Researcher: The target is a 2Fe-2S ferredoxin-type domain-containing protein from Pseudomonadota: MSITLTTDSGKYQVSTQDSSLLDTLERTGHQIEYQCRQGYCGACRTTLSSGTVTYTTEPLAAVAAGSILPCCCKADSDITLAVIATTTVSA

The starting antibody Fv is: VH: EVKLVESGGGLVQPGGSLKLSCATSGFTFSDQMMYWVRQNSEKRLEWVAFINDSGDEIFYADIVKGRFTISRDNAKNTLYLQMSRLKSEDTAMYYCTRLRIKVDASIGTIQYFQDWGQGTLVTVSA VL: DIQMTQTTSSLSASLGDRVTISCRASQDVGDRLNWYQQKPDGTVKLLIFYASRLASGVPSRFSGSGSGTDYSLTISNLEQEDIATYFCQQYYKYPYTFGGGTKLEIL

Folding the sequences together gives this model.
């Protein structure tokens, strides 16, 4: 069974080859602001509207309830993120 | 069938060194955050050291900082703890553990030590 | 550091009893509190996470409750396999600390 990422722009397949949810978002045409890609700064904060993510590194930046750091986690189930794509993605 | 198997414990004199190993199987080790947790002679549990999936984020408890080094070999699915300048207070059962940090949209942040090995005993005695 | 206190170090009870194990944090931990079971052979497993949620495979006779600084683990209808030491652990603020443990013995 594949994992589906739903955003404000549509539905996308999560690849097992994505190293983080940030990579999934960038591959699918979403531009996410970040400074460190390692959870130190919190700039990649994104709202998780449904589903579950699992972190692969401990986030050091303060994160509000309902928010995640895509640079540090992977989808654990079908998820919905409150983001919009800014470009058309070619695979 | 997650398995965590610690080894390398033993009896050492104060000032001595030991290297602990934790062989893992049943999960993708290279994606996991790992901890060493110890249980002292008073049965209190204390965290010792943390390492993230790639090994580029590492934390130590203050009481071991500068003396212990945590490391991992993702190709061998093995976690390590190099202990130096051992003190009698370091006498404990050392557990290798898998830390899970999750965020669920409905309940928020979830964090726990999901899997524990059987432990390896380190005794520091004159 | 947040101090986790389990004032009762040892409890005795009979099979079928209901027991409650208390854990007090030195400050509000916002339900970021787990319970672990350590069997006499040293084996440790997660019982409760997020103050009140059962871990996978844990019998429903275990329950967690509390909020703020005061938390409890309740075991109803005690069984022989429940002989163990029970530890609370907070993950609200680094360093993540454990209570001193409560040893449960069956009479």
């Amino acid at each position: 069974m594949s994992i589906t990422l739903t955003t404000d722009s549509g539905k996308y397949q999560v690849s097992t080859q994505d190293s983080s949810l940030l990579d999934t978002l960038e591959r699918t045409g979403h531009q996410i602001e970040y400074q460190c890609r390692q959870g130190y700064c919190g700039a990649c904060r994104t709202t998780l509207s449904s589903g579950t993510v699992t972190y692969t590194t401990e986030p050091l930046a303060a994160v509000a309830a309902g928010s995640i750091l895509p640079c540090c986690c992977k989808a654990d189930s079908d998820i919905t993120l409150a983001v919009i794509a800014t470009t058309t993605v070619s695979a | 069938e997650v398995k965590l198997v610690e080894s390398g414990g033993g009896l050492v004199q104060p000032g001595g060194s030991l290297k602990l190993s934790c062989a893992t199987s049943g999960f993708t080790f290279s994606d996991q955050m790992m901890y060493w947790v110890r249980q002292n002679s008073e049965k209190r549990l204390e965290w010792v050291a943390f390492i993230n999936d790639s090994g580029d984020e590492i934390f130590y408890a203050d009481i071991v900082k500068g003396r212990f080094t945590i490391s991992r070999d993702n190709a061998k699915n093995t976690l390590y703890l190099q202990m130096s300048r051992l003190k009698s207070e370091d006498t404990a059962m050392y557990y290798c553990t898998r830390l899970r940090i999750k965020v669920d949209a409905s309940i928020g942040t979830i964090q726990y030590f999901q899997d524990w090995g059987q432990g390896t005993l380190v005794t520091v005695s004159a | 550091d947040i101090q986790m206190t389990q004032t009762t170090s040892s409890l005795s009870a009979s099979l079928g009893d209901r027991v409650t194990i208390s854990c007090r944090a030195s400050q509000d931990v916002g339900d970021r509190l787990n319970w672990y079971q350590q069997k006499p052979d040293g084996t440790v497993k997660l019982l409760i996470f997020y103050a009140s949620r059962l871990a996978s495979g844990v019998p429903s006779r275990f329950s967690g409750s509390g909020s703020g600084t005061d938390y409890s683990l309740t075991i109803s209808n005690l069984e022989q396999e429940d002989i163990a030491t029970y530890f609370c652990q907070q993950y609200y603020k680094y360093p993540y600390t454990f209570g001193g443990g409560t040893k449960l013995e069956i009479l």

Where does it sit?

Modeller: Mainly along target residues Leu48 to Leu60, a strand and its flanking loops, with Ile68, Lys74 and Asp76 also involved. I prefix antibody residues H: or L: for the heavy or light chain, numbering each sequentially, and leave target residues unprefixed. CDR-H3 pairs its backbone with Gly51, Val53 and Tyr55, while CDR-H1, CDR-H2 and CDR-L3 gather around Thr56 to Glu58. All structures and binding outcomes here are computed predictions, with no experimental measurement behind them. Each mutant is compared with the parent, the best design so far.

Researcher: H:Asp53, in CDR-H2, rests against Thr56 and hydrogen-bonds to it, both backbone to backbone and through a side chain. What does H:D53N do?

Modeller: Predicted affinity increases, and this mutant becomes the parent. Asparagine keeps the backbone bond and packing but loses the side-chain bond, so the contacts don't explain the gain. Shedding negative charge near an acidic site may help.

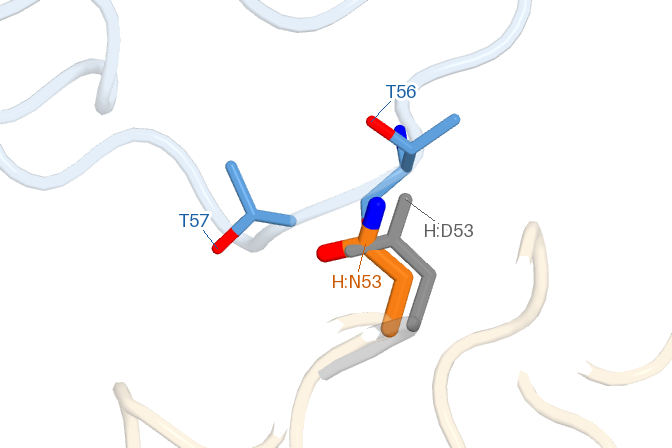
H:D53N beside Thr56 and Thr57, with the old side chain gray, the new one orange and target residues blue. Each close-up shows one of several predicted models, with close polar atoms joined by dashes; the discussion ignores those that don't recur across predictions.

Researcher: How about H:N52D + H:E57Q + H:I101S? In CDR-H2, H:Asn52 and H:Glu57 hydrogen-bond to Thr57, and the glutamate also reaches Leu60 and the Glu58 backbone. H:Ile101, in CDR-H3, lies against Tyr55 and Glu58.

Modeller: This mutant is predicted to bind worse. The CDR-H2 hydrogen bonds survive, but serine keeps only the backbone bond to Tyr55. Glu58 also trades its hydrogen bond with L:Tyr96 for one with H:Gln111. Lost isoleucine packing is a plausible cause, though the edits aren't separated.

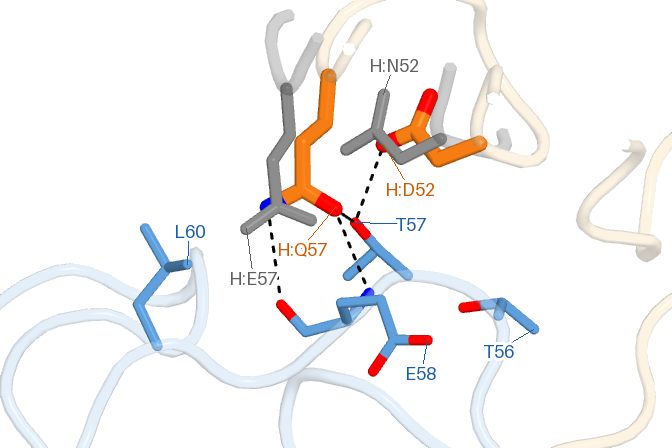
H:E57Q and H:N52D with Thr56, Thr57, Glu58 and Leu60.

Researcher: H:Asp56, in CDR-H2, only grazes Gln38. What about H:D56S?

Modeller: Predicted affinity is essentially unchanged, so the parent stays. Serine makes no lasting contact, suggesting that the aspartate contributes little here.

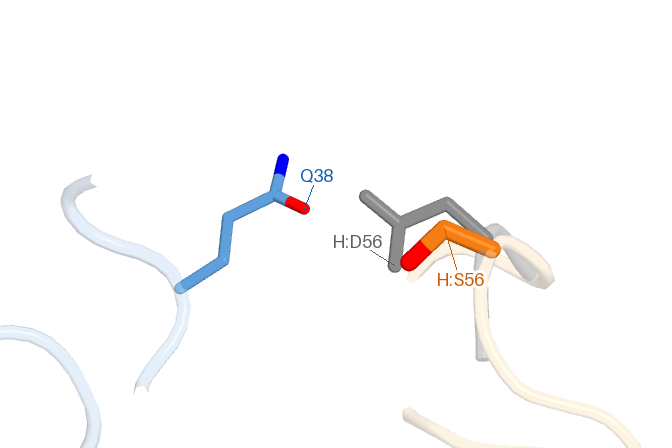
H:D56S near Gln38.

Researcher: And H:Q111T? That CDR-H3 glutamine has no stable contact with the target in the parent.

Modeller: It is computed to be neutral and isn't kept. Threonine doesn't engage the target either. The bond from L:Tyr96 to Glu58 disappears, apparently at little cost.

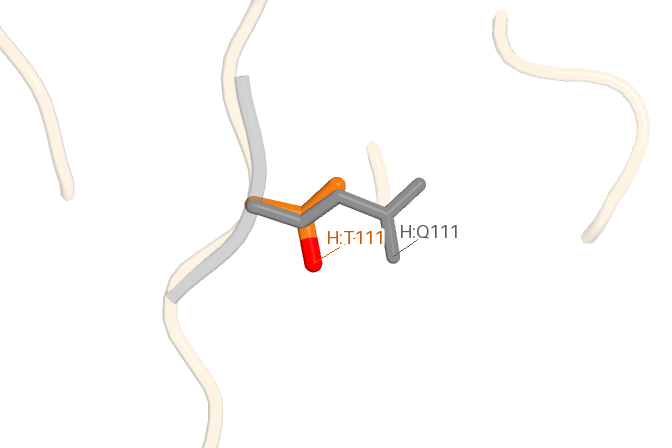
H:Q111T, with no target residue close enough to draw.

Researcher: What does H:E57Q do alone, given the glutamate's contacts with Thr57, Leu60 and the Glu58 backbone?

Modeller: The edit is computed to be favorable and joins the parent. Glutamine keeps the bond to the Glu58 backbone and nestles against Thr57 and Glu58, giving up the Thr57 hydrogen bond and the Leu60 contact. A neutral amide probably avoids repulsion from Glu58. This also points to the other edits as the trouble in the earlier combination.

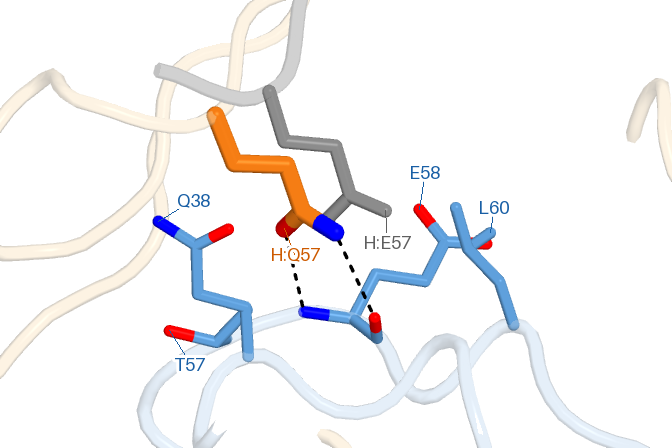
H:E57Q among Gln38, Thr57, Glu58 and Leu60.

Researcher: Take H:D56L + H:F59V + H:I101V. The aspartate skims Gln38, H:Phe59 in CDR-H2 leans on Leu60, and the isoleucine covers Tyr55 and Glu58.

Modeller: Predicted affinity decreases. H:Leu56 still only skims Gln38, H:Val59 falls short of Leu60, and H:Val101 holds Tyr55 but loses Glu58. H:Gln57 also slips off Thr57. The smaller side chains may leave the interface less well filled.

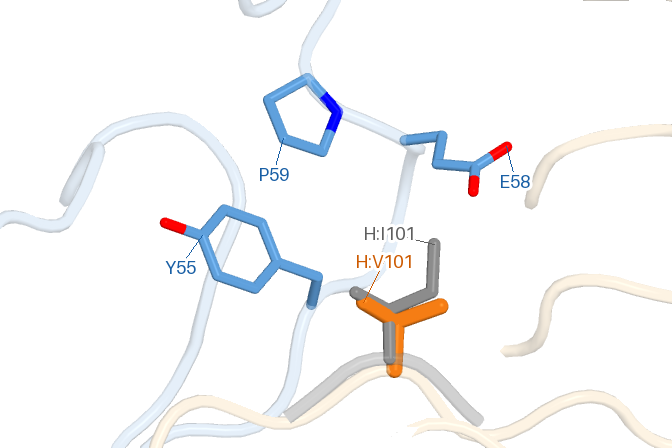
H:I101V beside Tyr55, Glu58 and Pro59.

Researcher: What about H:N52G + H:D56G + L:Y94V? H:Asn52 bonds to Thr57, H:Asp56 brushes Gln38, and L:Tyr94, in CDR-L3, brushes Glu58.

Modeller: The combination is computed to be unfavorable. None of the new residues holds a contact, and H:Gln57 shifts from Thr57 to Leu60. Losing the asparagine's hydrogen bond may matter, and the glycines could also loosen CDR-H2.

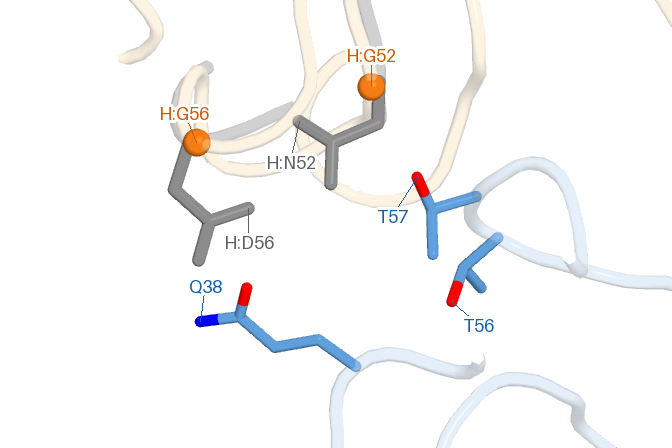
H:N52G and H:D56G with Gln38, Thr56 and Thr57.

Researcher: Consider H:F50V + H:K102Y + H:V103F. H:Phe50, in CDR-H2, sits against Glu58. In CDR-H3, H:Lys102 lies across Thr52 and Thr54 and forms a salt bridge with Asp76, while H:Val103 contacts Tyr55 and Ile68.

Modeller: It is predicted to bind worse than the parent. H:Val50 loses Glu58. Tyrosine keeps the threonine contacts but cannot form the salt bridge, which H:Arg100 takes over. H:Phe103 retains the backbone bond to Val53 and touches Leu48, Gly66 and Ile68, but leaves Tyr55. The aromatics may fit this strand less well, though no edit can be singled out.

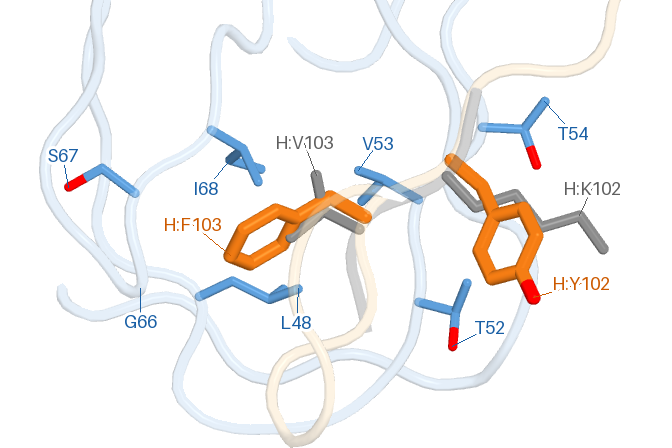
H:V103F and H:K102Y along Thr52 to Thr54, with Leu48, Gly66, Ser67 and Ile68.

Researcher: H:Y35N + H:F50H + L:Y94R changes the aromatics around Glu58. H:Phe50 presses against it, while L:Tyr94 and H:Tyr35, in CDR-H1, touch it lightly. How does that fare?

Modeller: This mutant is predicted to bind better, and all three edits enter the parent. L:Arg94 forms a salt bridge with Glu58, H:His50 just grazes it, and H:Asn35 has no lasting contact. A more polar setting with a countercharge plausibly suits the carboxylate, but the gain belongs to the set.

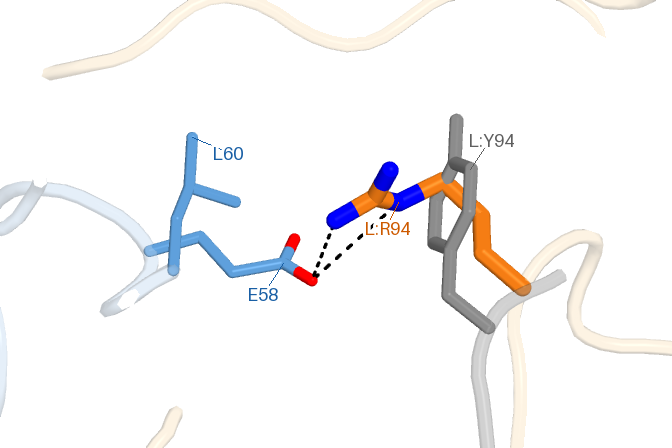
L:Y94R beside Glu58 and Leu60.

Researcher: And H:D31G + H:N53D + L:Y96T? H:Asp31, in CDR-H1, has a salt bridge with Lys74, H:Asn53 bonds to the Thr56 backbone, and L:Tyr96 hydrogen-bonds to Glu58.

Modeller: Predicted affinity stays about level, so the parent stands. The Lys74 and Glu58 interactions go, glycine brushes Thr56, and H:Asp53 regains its side-chain bond to Thr56. The lost interactions may be dispensable, although opposing effects could cancel. Asparagine's earlier advantage isn't evident in this combination.

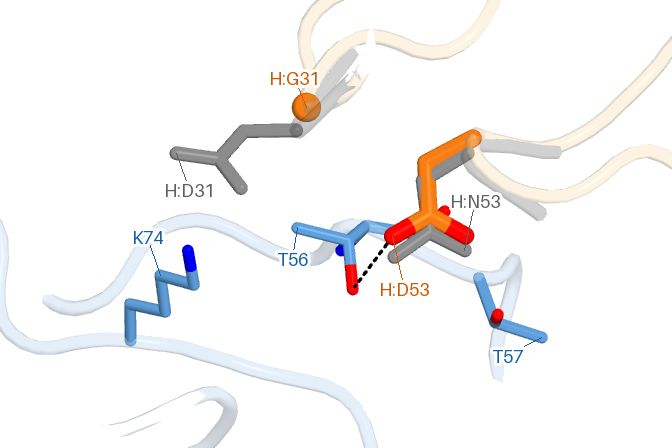
H:N53D and H:D31G with Thr56, Thr57 and Lys74.

Researcher: What about H:D56L + H:I101P + H:K102V? In this parent H:Asp56 hydrogen-bonds to Gln38, H:Ile101 touches Tyr55, Glu58 and Pro59, and H:Lys102 still spans Thr52, Thr54 and Asp76.

Modeller: Predicted affinity drops. Leucine loses Gln38. Proline keeps Tyr55 and adds a backbone hydrogen bond with Thr54, but misses Glu58 and Pro59. Valine touches only Thr52, leaving Asp76 to H:Arg100 again. H:Asp104 loses its bond to Thr52, and H:Phe59 leaves Leu60. A poorer CDR-H3 fit seems likely, though the edits remain entangled.

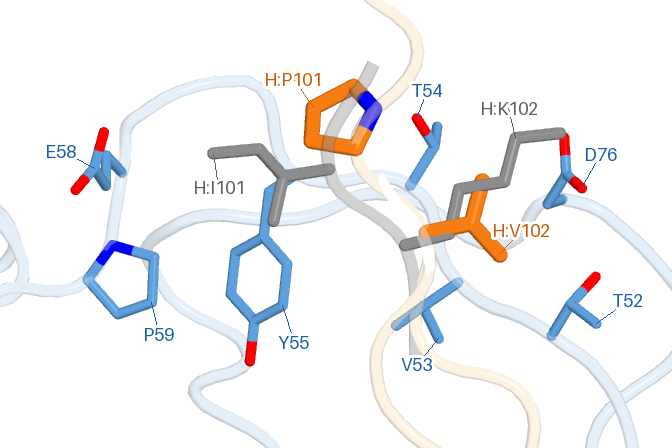
H:I101P and H:K102V along Thr52 to Tyr55, with Glu58, Pro59 and Asp76.

Researcher: What does H:F59V do by itself, replacing the ring that rests on Leu60?

Modeller: It is computed to make little difference and isn't adopted. The Leu60 contact goes, as does the bond from H:Asp56 to Gln38, so both look expendable. That shifts suspicion for the earlier H:F59V combination toward its other edits, although the parent has since changed.

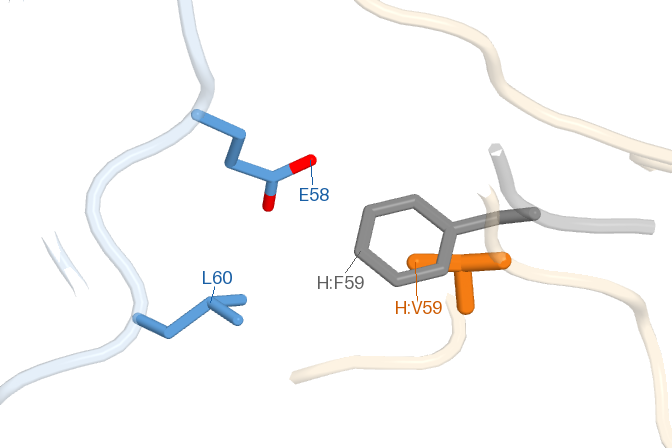
H:F59V near Glu58 and Leu60.

Researcher: Consider H:H50R + H:N53I + H:Q57K. The histidine grazes Glu58, the asparagine bonds to the Thr56 backbone, and the glutamine to the Glu58 backbone.

Modeller: Together they are computed to be unfavorable. H:Arg50 gains a salt bridge with Glu58, but both backbone bonds vanish. Isoleucine merely rests on Thr56, and lysine turns toward Tyr40 and Leu60. The bonds from H:Asn52 to Thr57 and H:Asp56 to Gln38 also go. Extra charge pairing apparently cannot offset a disrupted CDR-H2 network.

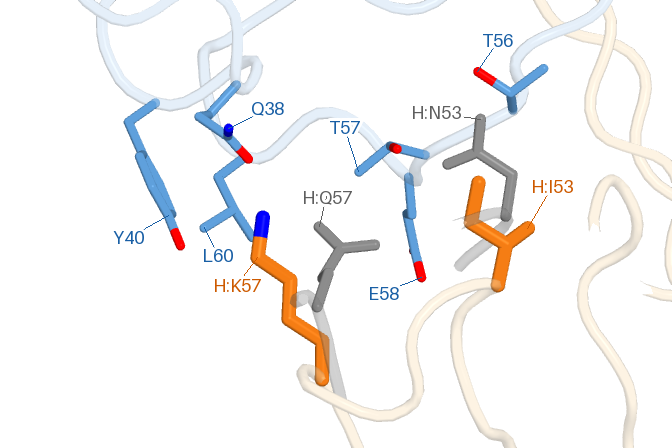
H:Q57K and H:N53I with Gln38, Tyr40, Thr56 to Glu58 and Leu60.

Researcher: H:Met33, in CDR-H1, lies along Tyr55 to Glu58. How does H:M33Q fare?

Modeller: The mutant is predicted to bind about as well, leaving the parent in place. Glutamine stays against Thr56 and Thr57 and hydrogen-bonds to the Tyr55 and Glu58 backbones. Elsewhere H:Arg100 gains a salt bridge with Asp76 and H:Phe59 loses Leu60. The new polar bonds may only repay the cost of removing water from the amide.

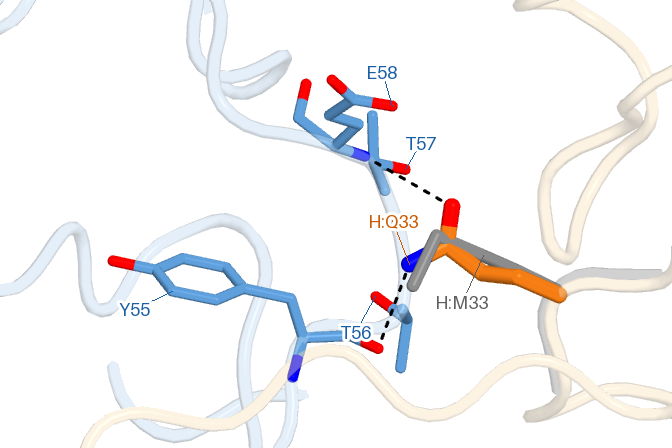
H:M33Q beside Tyr55, Thr56, Thr57 and Glu58.

Researcher: And H:N53Y, where the asparagine sits against Thr56 and bonds to its backbone?

Modeller: Predicted affinity hardly moves, and asparagine stays. Tyrosine preserves both interactions, so the position seems to have room for a larger side chain provided the backbone pairing holds.

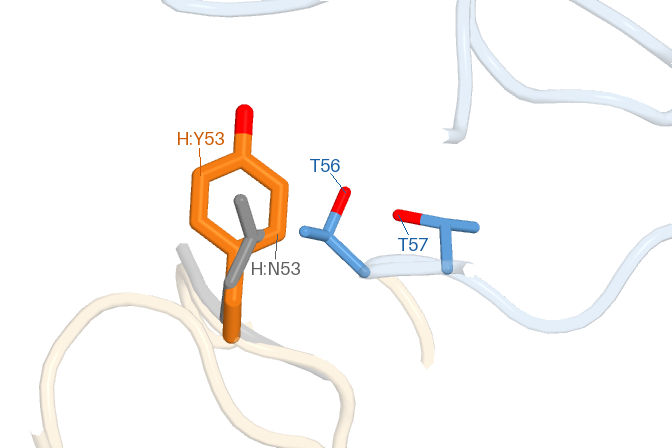
H:N53Y next to Thr56 and Thr57.

Researcher: What about H:D31Q + H:N52Y + H:I101E? The old residues meet Lys74, Thr57, and the patch of Tyr55, Glu58 and Pro59, respectively.

Modeller: Predicted affinity decreases sharply. The antibody can't be placed reliably on the target, so new contacts can't be described. Glutamate near Glu58 could be repelled and tyrosine could crowd Thr57, but both ideas are conjecture.

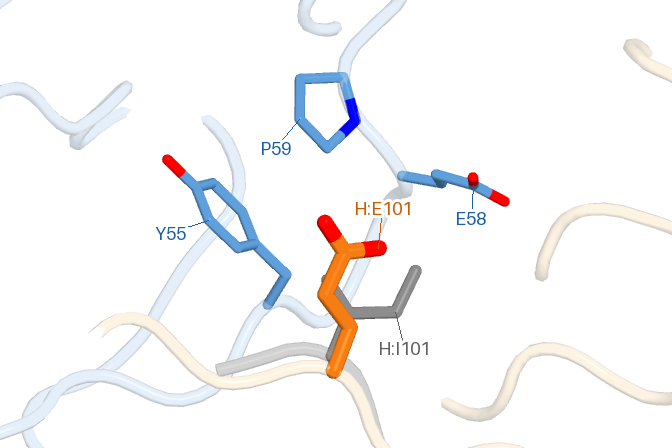
H:I101E with Tyr55, Glu58 and Pro59.

Researcher: Which design comes out best overall?

Modeller: The one carrying H:Y35N + H:F50H + H:D53N + H:E57Q + L:Y94R. It is predicted to bind far better than the start, with a confidently modelled interface.

Its sequence is: VH: EVKLVESGGGLVQPGGSLKLSCATSGFTFSDQMMNWVRQNSEKRLEWVAHINNSGDQIFYADIVKGRFTISRDNAKNTLYLQMSRLKSEDTAMYYCTRLRIKVDASIGTIQYFQDWGQGTLVTVSA VL: DIQMTQTTSSLSASLGDRVTISCRASQDVGDRLNWYQQKPDGTVKLLIFYASRLASGVPSRFSGSGSGTDYSLTISNLEQEDIATYFCQQYYKRPYTFGGGTKLEIL

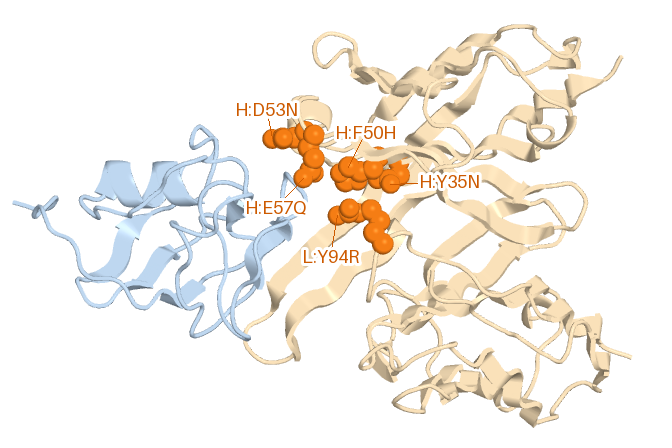
The final complex, with the target pale blue, the binder pale orange and the side chains that differ from the start as orange spheres.

Researcher: So what does this target want from a binder?

Modeller: The predictions favor backbone pairing with Gly51, Val53 and Tyr55 through CDR-H3, and with Thr56 through H:Asn53, where tyrosine also fits. Around Glu58 they favor neutral glutamine over glutamate at H:57, and arginine at L:94 together with polar residues at H:35 and H:50.

They also favor keeping H:Asn52 for its bond to Thr57, hydrophobic H:Ile101 and H:Val103 against Tyr55, and positive H:Lys102 by Asp76. Every mutant altering these fares worse, though always with several edits at once. H:33 accepts methionine or glutamine, and H:56, H:59 and H:111 tolerate smaller side chains. The changes to avoid are those that put negative charge beside Glu58, strip packing from H:101, or gain a salt bridge at the expense of the CDR-H2 hydrogen bonds.